User: A lone tyrosine sits among aliphatic and charged residues in a site on an SHSP domain-containing protein from Candidatus Schekmanbacteria. How does this nanobody meet it?

Target: MDIYDKKPEEGIMDFEEFFDRFHNFVRHSRFSLEAVWRPSIDIVESDEEVIIFAELAGVNKSEVEITYKDGILRLRGNRKQPYAQNKKKFTQLEIEHGRFERLIKIEEKINAEEISVNLEEGILKIRLPFKERRKIIKVEIEE

Starting nanobody: QVQLQESGGGLVQPGGSLRLSCAASGTNFAGRAVGWYRQAPGKERELVASIFEADIKLYAESVEGRFTISRDNVKNTLYLQMNSLKPEDTAMYYCRDRRTNSWGQGTQVTVSS

Predicted structure:
Amino acid sequence: MDIYDKKPEEGIMDFEEFFDRFHNFVRHSRFSLEAVWRPSIDIVESDEEVIIFAELAGVNKSEVEITYKDGILRLRGNRKQPYAQNKKKFTQLEIEHGRFERLIKIEEKINAEEISVNLEEGILKIRLPFKERRKIIKVEIEE
Amino acid sequence: QVQLQESGGGLVQPGGSLRLSCAASGTNFAGRAVGWYRQAPGKERELVASIFEADIKLYAESVEGRFTISRDNVKNTLYLQMNSLKPEDTAMYYCRDRRTNSWGQGTQVTVSS
Repeated sequence: MDIYDKKPEEGIMDFEEFFDRFHNFVRHSRFSLEAVWRPSIDIVESDEEVIIFAELAGVNKSEVEITYKDGILRLRGNRKQPYAQNKKKFTQLEIEHGRFERLIKIEEKINAEEISVNLEEGILKIRLPFKERRKIIKVEIEE
Repeated sequence: QVQLQESGGGLVQPGGSLRLSCAASGTNFAGRAVGWYRQAPGKERELVASIFEADIKLYAESVEGRFTISRDNVKNTLYLQMNSLKPEDTAMYYCRDRRTNSWGQGTQVTVSS
């Protein structure tokens, strides 16, 4: 990228460009050489928390592990092939299996003591409450 | 009434191992978010490890690979296996049940030569 041929008014990296760079960093840097695939995720933010959804259909709950430090959450685990015991002719193989990992950067300060995790119907839901709640100014305008 | 009792702390040399236990009464750990926390002198309490309803585990990075959280639903007991202990692990260790926000009295872990 040539930094000198861009618009002068764009001195600040936008949100989409930040996530693209973070995504590429995670893929390129790989903190686990054994990871084979990366679960799809959605990240949703409210005034009080970040919620991460990860698609983990067929993953054994006991094989999911999460590590958190200073705004970086690491999700890892394993998804076993349902057909590995039998000799079969494979016509099409698109479902990813094996060890997986995602690194997720969260800019807001998180109250790590209150992180909660749930896995239902193949969707992992991680709730990360903010350490400092945004102040809610309640304005009573009329009776 | 929820009561939590930690045990298994002590003095150990660097590189040693300890296993902490937290026995519970008045609550059932099965299917619950429960965890271990620690507080060193002059520092804020910090998360060490948690185990959630689906037995999904969360670790602080500082203990990952060295500590293992587990629970025995028959004995209603939470465990923390601590290996490769470092002086930085010296702290009072607490068990917590997230639903009731109940804490134990703590058990001291001291890592010193």

Model: The nanobody's CDR2 pairs backbone to backbone with the strand carrying that tyrosine, target Y68, while CDR3 reaches the target's E113–I115 loop. Numbering is sequential along each chain, not an antibody scheme. All structures, and all verdicts on whether binding rises, falls or holds, are computed rather than measured.

User: What does the nanobody mutant F52M+E53Y+I56F do? In CDR2, F52 rests on target I115, S116 and V117, E53 grazes N118, and I56 contacts V64, I66, V117 and L119.

Model: It ranks far worse than the start, with no reliable pose. Two hydrophobic contacts change shape at once, which may spoil the fit, but no single mutation can be blamed.

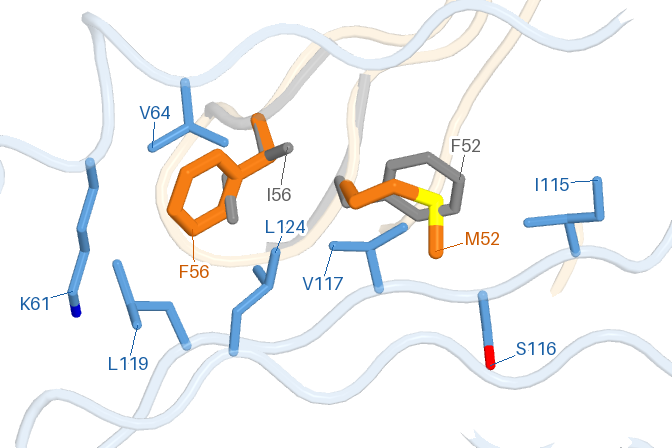
I56F and F52M overlaid on the earlier pose near target V64, I115 and V117, with old side chains gray, new ones orange and target residues blue. These views use one predicted model apiece and draw its polar contacts as dashes; the discussion ignores those that don't recur across predictions.

User: And R99D? This CDR3 arginine has no stable target contact.

Model: Predicted affinity is higher, making this the running best. D99 makes no steady contact either, but binder E53 now packs against target N118, and binder K57 hydrogen-bonds to the backbone of target S62 and V64. The effect seems indirect, and the contacts don't reveal its cause.

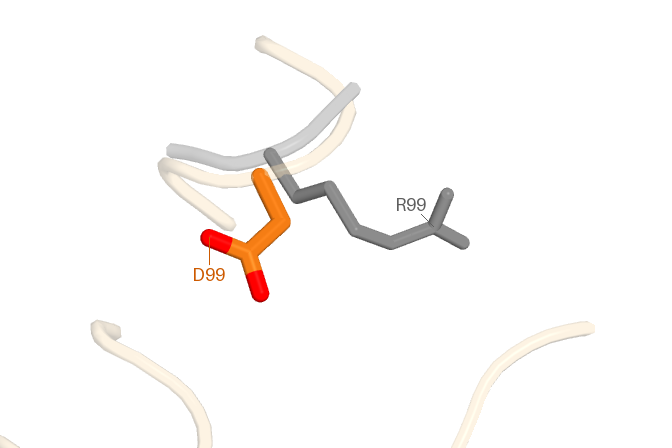
R99D, with no target residue near enough to draw.

User: What about F52I+L58Q+Y59F? Alongside F52, binder L58 touches target I66, T67 and I115, while Y59 leans on E65 and pairs with the backbone of I66 and Y68.

Model: The combination is predicted to be very damaging, and no dependable pose emerges. Losing the ring at 52 or putting a polar amide against two isoleucines could each contribute.

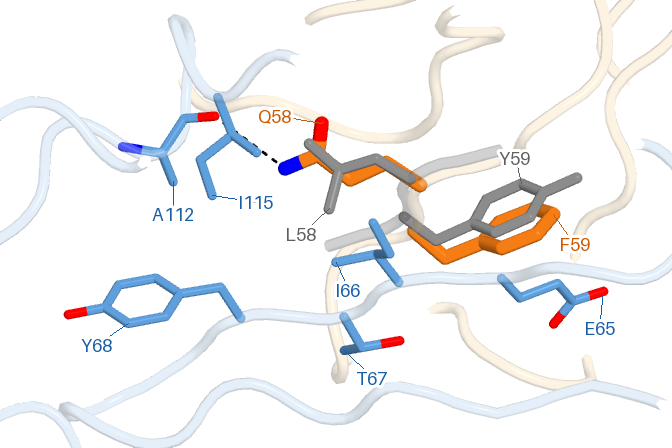
Y59F and L58Q beside target E65, I66, Y68 and I115.

User: How does A54D+I56T+R98K fare? A54 touches target K61, and I56 covers V64, V117 and L119. CDR3's R98 forms a salt bridge with E114 and hydrogen bonds to the E114 and I115 backbone.

Model: It ranks far below the running best. D54 adds contacts with target N118 and L119, but T56 leaves V64 and L119, K98 loses the salt bridge, and the contacts gained with R99D vanish. A small polar threonine may suit that hydrophobic patch poorly, though it isn't tested alone.

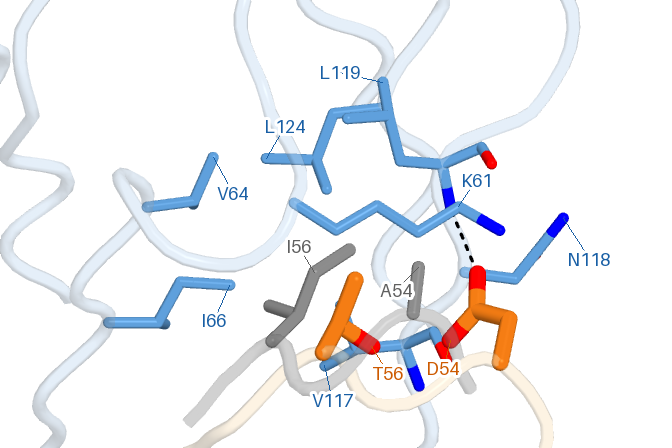
I56T and A54D near target K61, V64, V117 and L119.

User: And N28I, at a CDR1 position with no lasting target contact?

Model: It is predicted to be tolerated, ranking about level, so the running best stands. I28 also stays off the target, and binder E53 loses its contact with target N118 at no apparent cost.

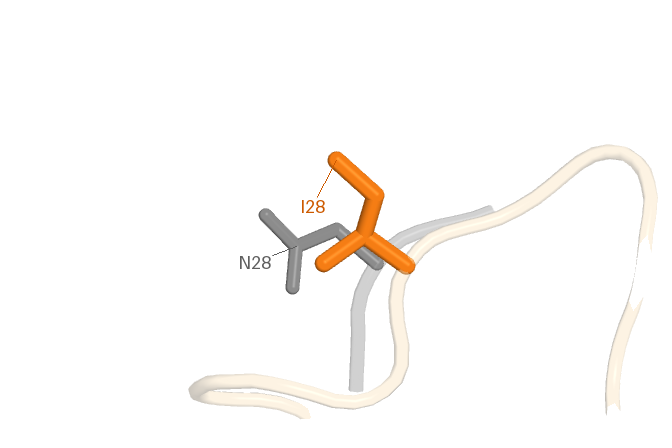
N28I, with no target residue within drawing range.

User: What of F52L+A54L+L58I? The originals touch target I115–V117, K61, and I66, T67 and I115, respectively.

Model: A much weaker binder is expected, without a trustworthy pose. All three remain hydrophobic, so side-chain shape and size probably matter too.

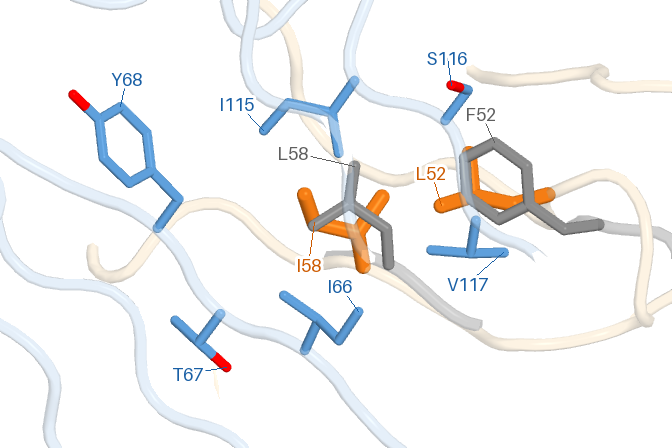
L58I and F52L next to target I66, I115 and V117.

User: Take F52L+Y59N+R96K. F52 and Y59 lie on the target's strands, and CDR3's R96 forms a salt bridge with target E114 and a hydrogen bond to the E113 backbone.

Model: Predicted affinity is far lower, and the pose is uncertain. Two aromatic rings disappear, and lysine offers fewer hydrogen bonds than arginine; any of these could matter.

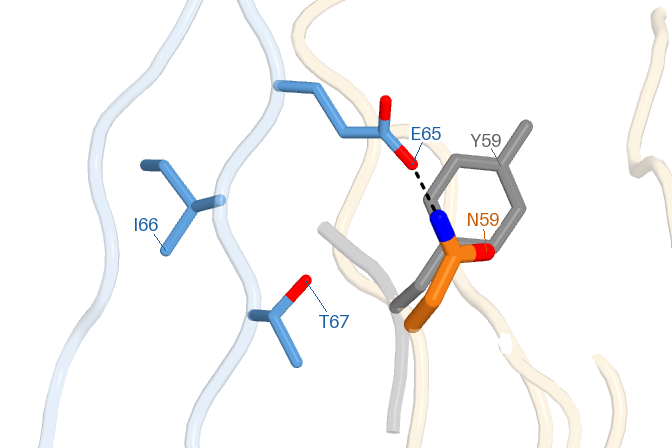
Y59N beside target E65, I66 and T67.

User: What happens with F52V+D55L+R98H? D55 touches target S62, while F52 and R98 together span target E114 to V117.

Model: This mutant ranks far worse and has no convincing placement. Valine and histidine are shorter than the residues they replace and may fall short of the target.

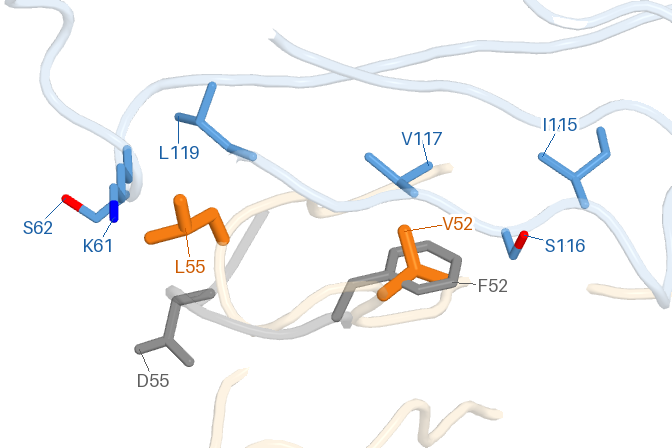
F52V and D55L overlaid on the earlier pose near target S62, I115 and V117.

User: And F52E alone, changing the ring that lies over target I115, S116 and V117?

Model: It is predicted to be severely damaging, leaving no reliable pose. Here the cost belongs to position 52. The flat, nonpolar ring probably covers that strand in a way a charged carboxylate cannot.

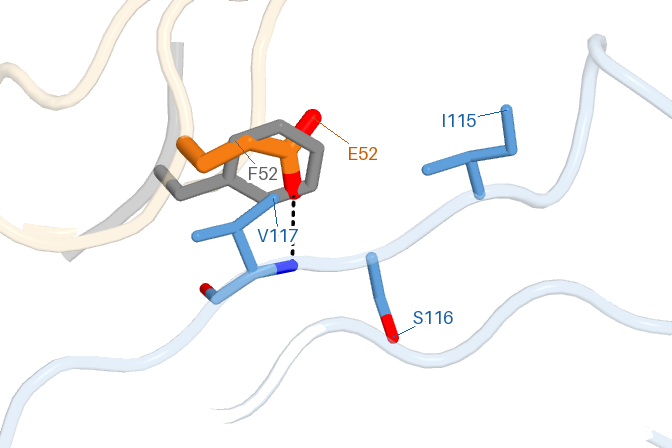
F52E facing target I115, S116 and V117.

User: How about F52Y+E53N+R98Y? F52 and R98 cover target E114–V117, while E53 touches N118, hydrogen-bonds to the L119 backbone and sits near the like-charged E120.

Model: Predicted affinity falls steeply, with no credible pose. Keeping a ring at 52 is not enough in this combination, though the added hydroxyl can't be separated from the other mutations.

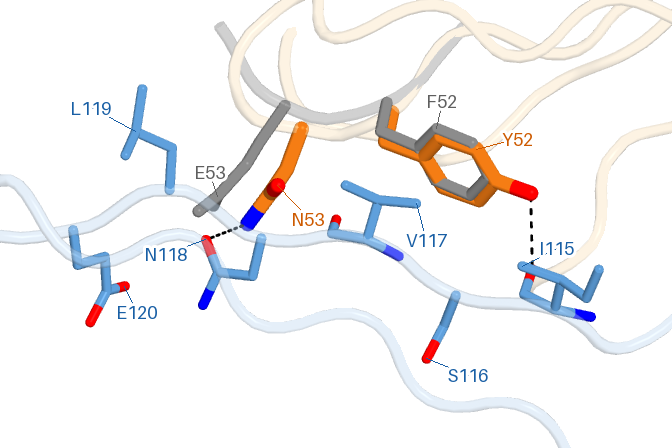
F52Y and E53N near target I115, V117, N118 and E120.

User: What does Y59G do? The tyrosine rests on target E65, and its backbone pairs with I66 and Y68.

Model: It ranks far worse, and the pose becomes unreliable. Glycine can still make backbone hydrogen bonds, so the likely problem is the missing ring or a strand too flexible to pair well.

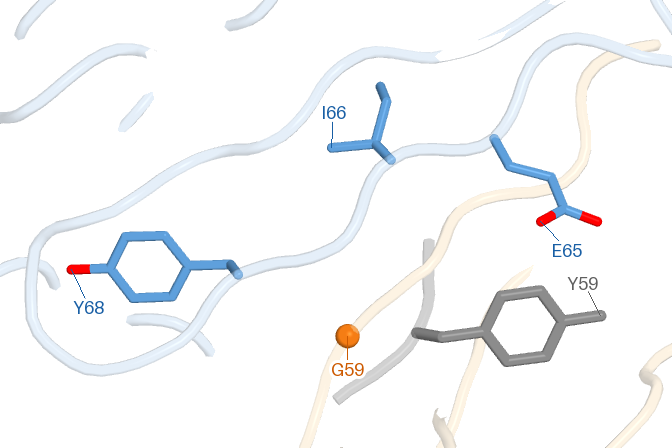
Y59G overlaid on the earlier pose beside target E65, I66 and Y68.

User: And R98P, at the arginine that engages target E114 and the I115 backbone?

Model: This is expected to be a far weaker binder. P98 makes no steady contact. Binder W103 gains a contact with target E113, but binder Y37, E53 and K57 each lose one. Proline donates no hydrogen bonds and may also distort CDR3.

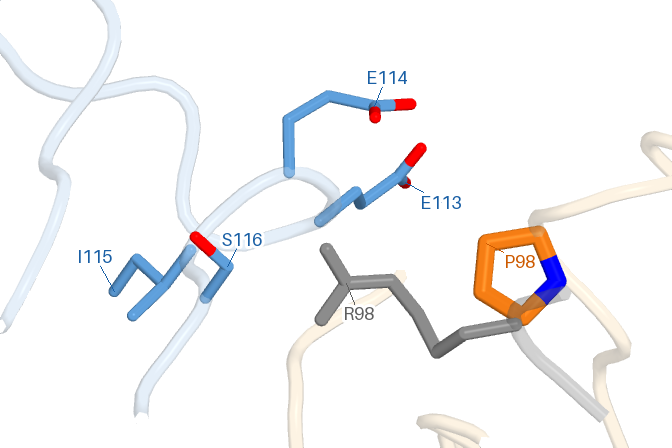
R98P near target E113, E114 and I115.

User: What about A54E+I56L+R98Q? The old residues meet target K61; V64, V117 and L119; and E114 and I115, respectively.

Model: The set is predicted to be advantageous and becomes the running best. E54 has no steady contact, L56 adds target K61 and N118 to its contacts, and Q98 keeps the hydrogen bond to the I115 backbone. Broader packing at 56 may help, though the credit can't be assigned. The salt bridge from 98 appears dispensable.

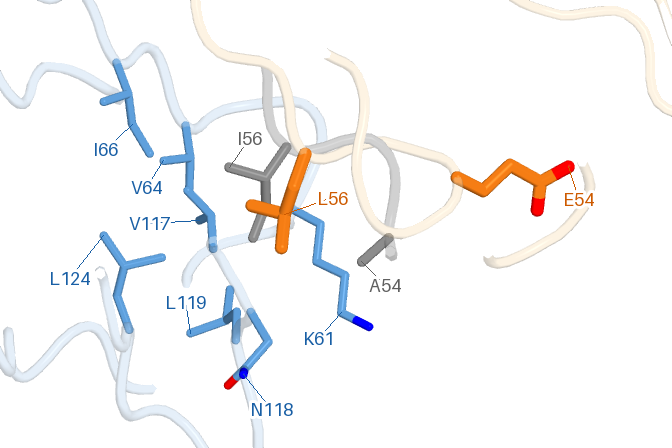
I56L and A54E near target K61, V64, V117 and L119.

User: And G31L+E54G+L56I? Neither G31 in CDR1 nor E54 holds a target contact, while L56 touches target K61, V64 and V117–L119.

Model: It ranks better and takes over as the running best. L31 stays off the target, and I56 keeps all those contacts except L119. G54 makes a backbone hydrogen bond with target S62, and binder K57 pairs with target V64 and I66. Glycine may let CDR2 settle against the strand, but its effect isn't isolated.

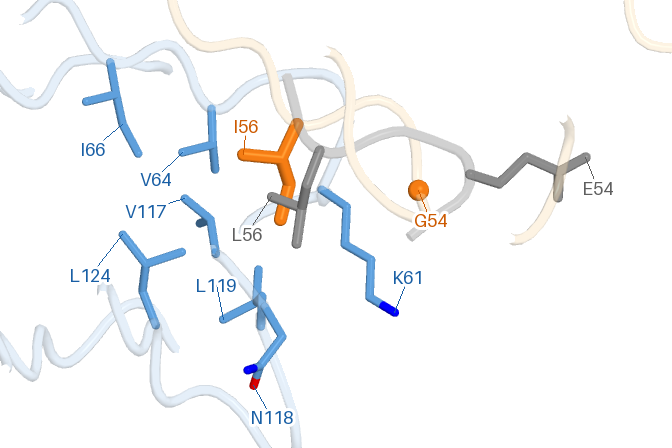
L56I and E54G near target K61, V64, I66 and V117.

User: How does D55A+I56V+L58M compare? D55 touches target S62, I56 touches K61, V64, V117 and N118, and L58 touches I66 and I115.

Model: Predicted affinity is lower, so the running best is unchanged. A55 adds target K61 and M58 keeps both isoleucines, but V56 loses N118, and binder G54's bond to target S62 goes. Smaller side chains may seat the loop less well, despite new contacts from binder E53.

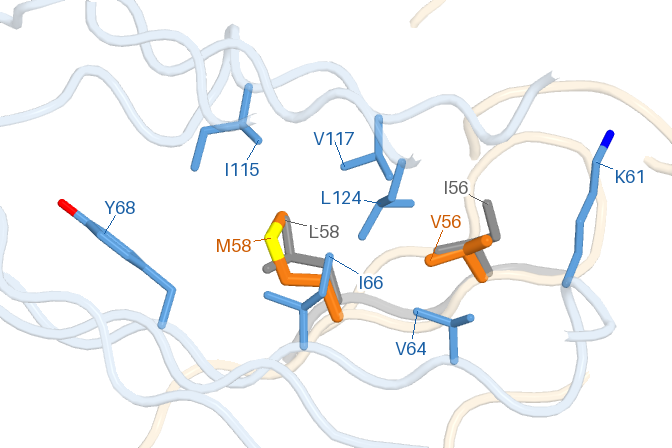
I56V and L58M near target V64, I66, I115 and V117.

User: Which design is best overall, and what does this target want?

Model: The best is the start plus G31L+A54G+R98Q+R99D, which ranks far better than the start and has a confidently predicted interface.

Final nanobody: QVQLQESGGGLVQPGGSLRLSCAASGTNFALRAVGWYRQAPGKERELVASIFEGDIKLYAESVEGRFTISRDNVKNTLYLQMNSLKPEDTAMYYCRDQDTNSWGQGTQVTVSS

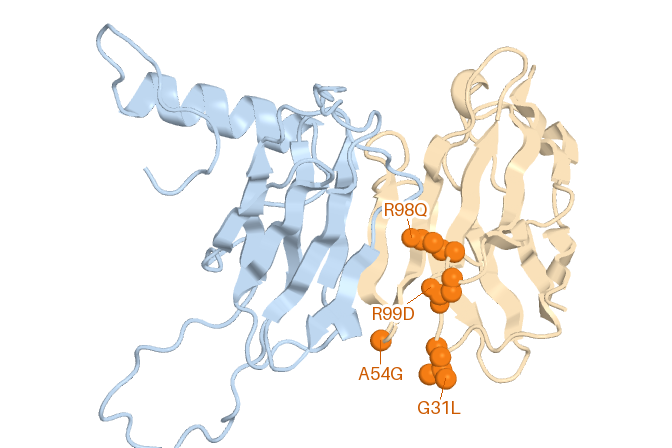
The whole final complex, target pale blue and binder pale orange, with side chains that differ from the start as orange spheres.

The predictions favor a CDR2 that pairs its backbone with target S62, V64, I66 and Y68, through binder G54, K57 and Y59. They favor phenylalanine at 52 over target I115–V117, isoleucine or leucine at 56 against V64 and V117, and leucine at 58 on I66 and I115.

Around this core, binder R45 and R96 meet target E113 and E114, and binder E44 and E64 meet target K131 and R74/R76, though these salt bridges aren't tested singly. Position 98 appears to need a hydrogen-bond donor for the target's I115 backbone, and aspartate is preferred to arginine at 99.

They argue most directly against glutamate at 52, glycine at 59 and proline at 98. Every mutant replacing F52 or Y59 ranks far worse, and those with smaller residues at 56 also rank lower, although most carry other mutations too.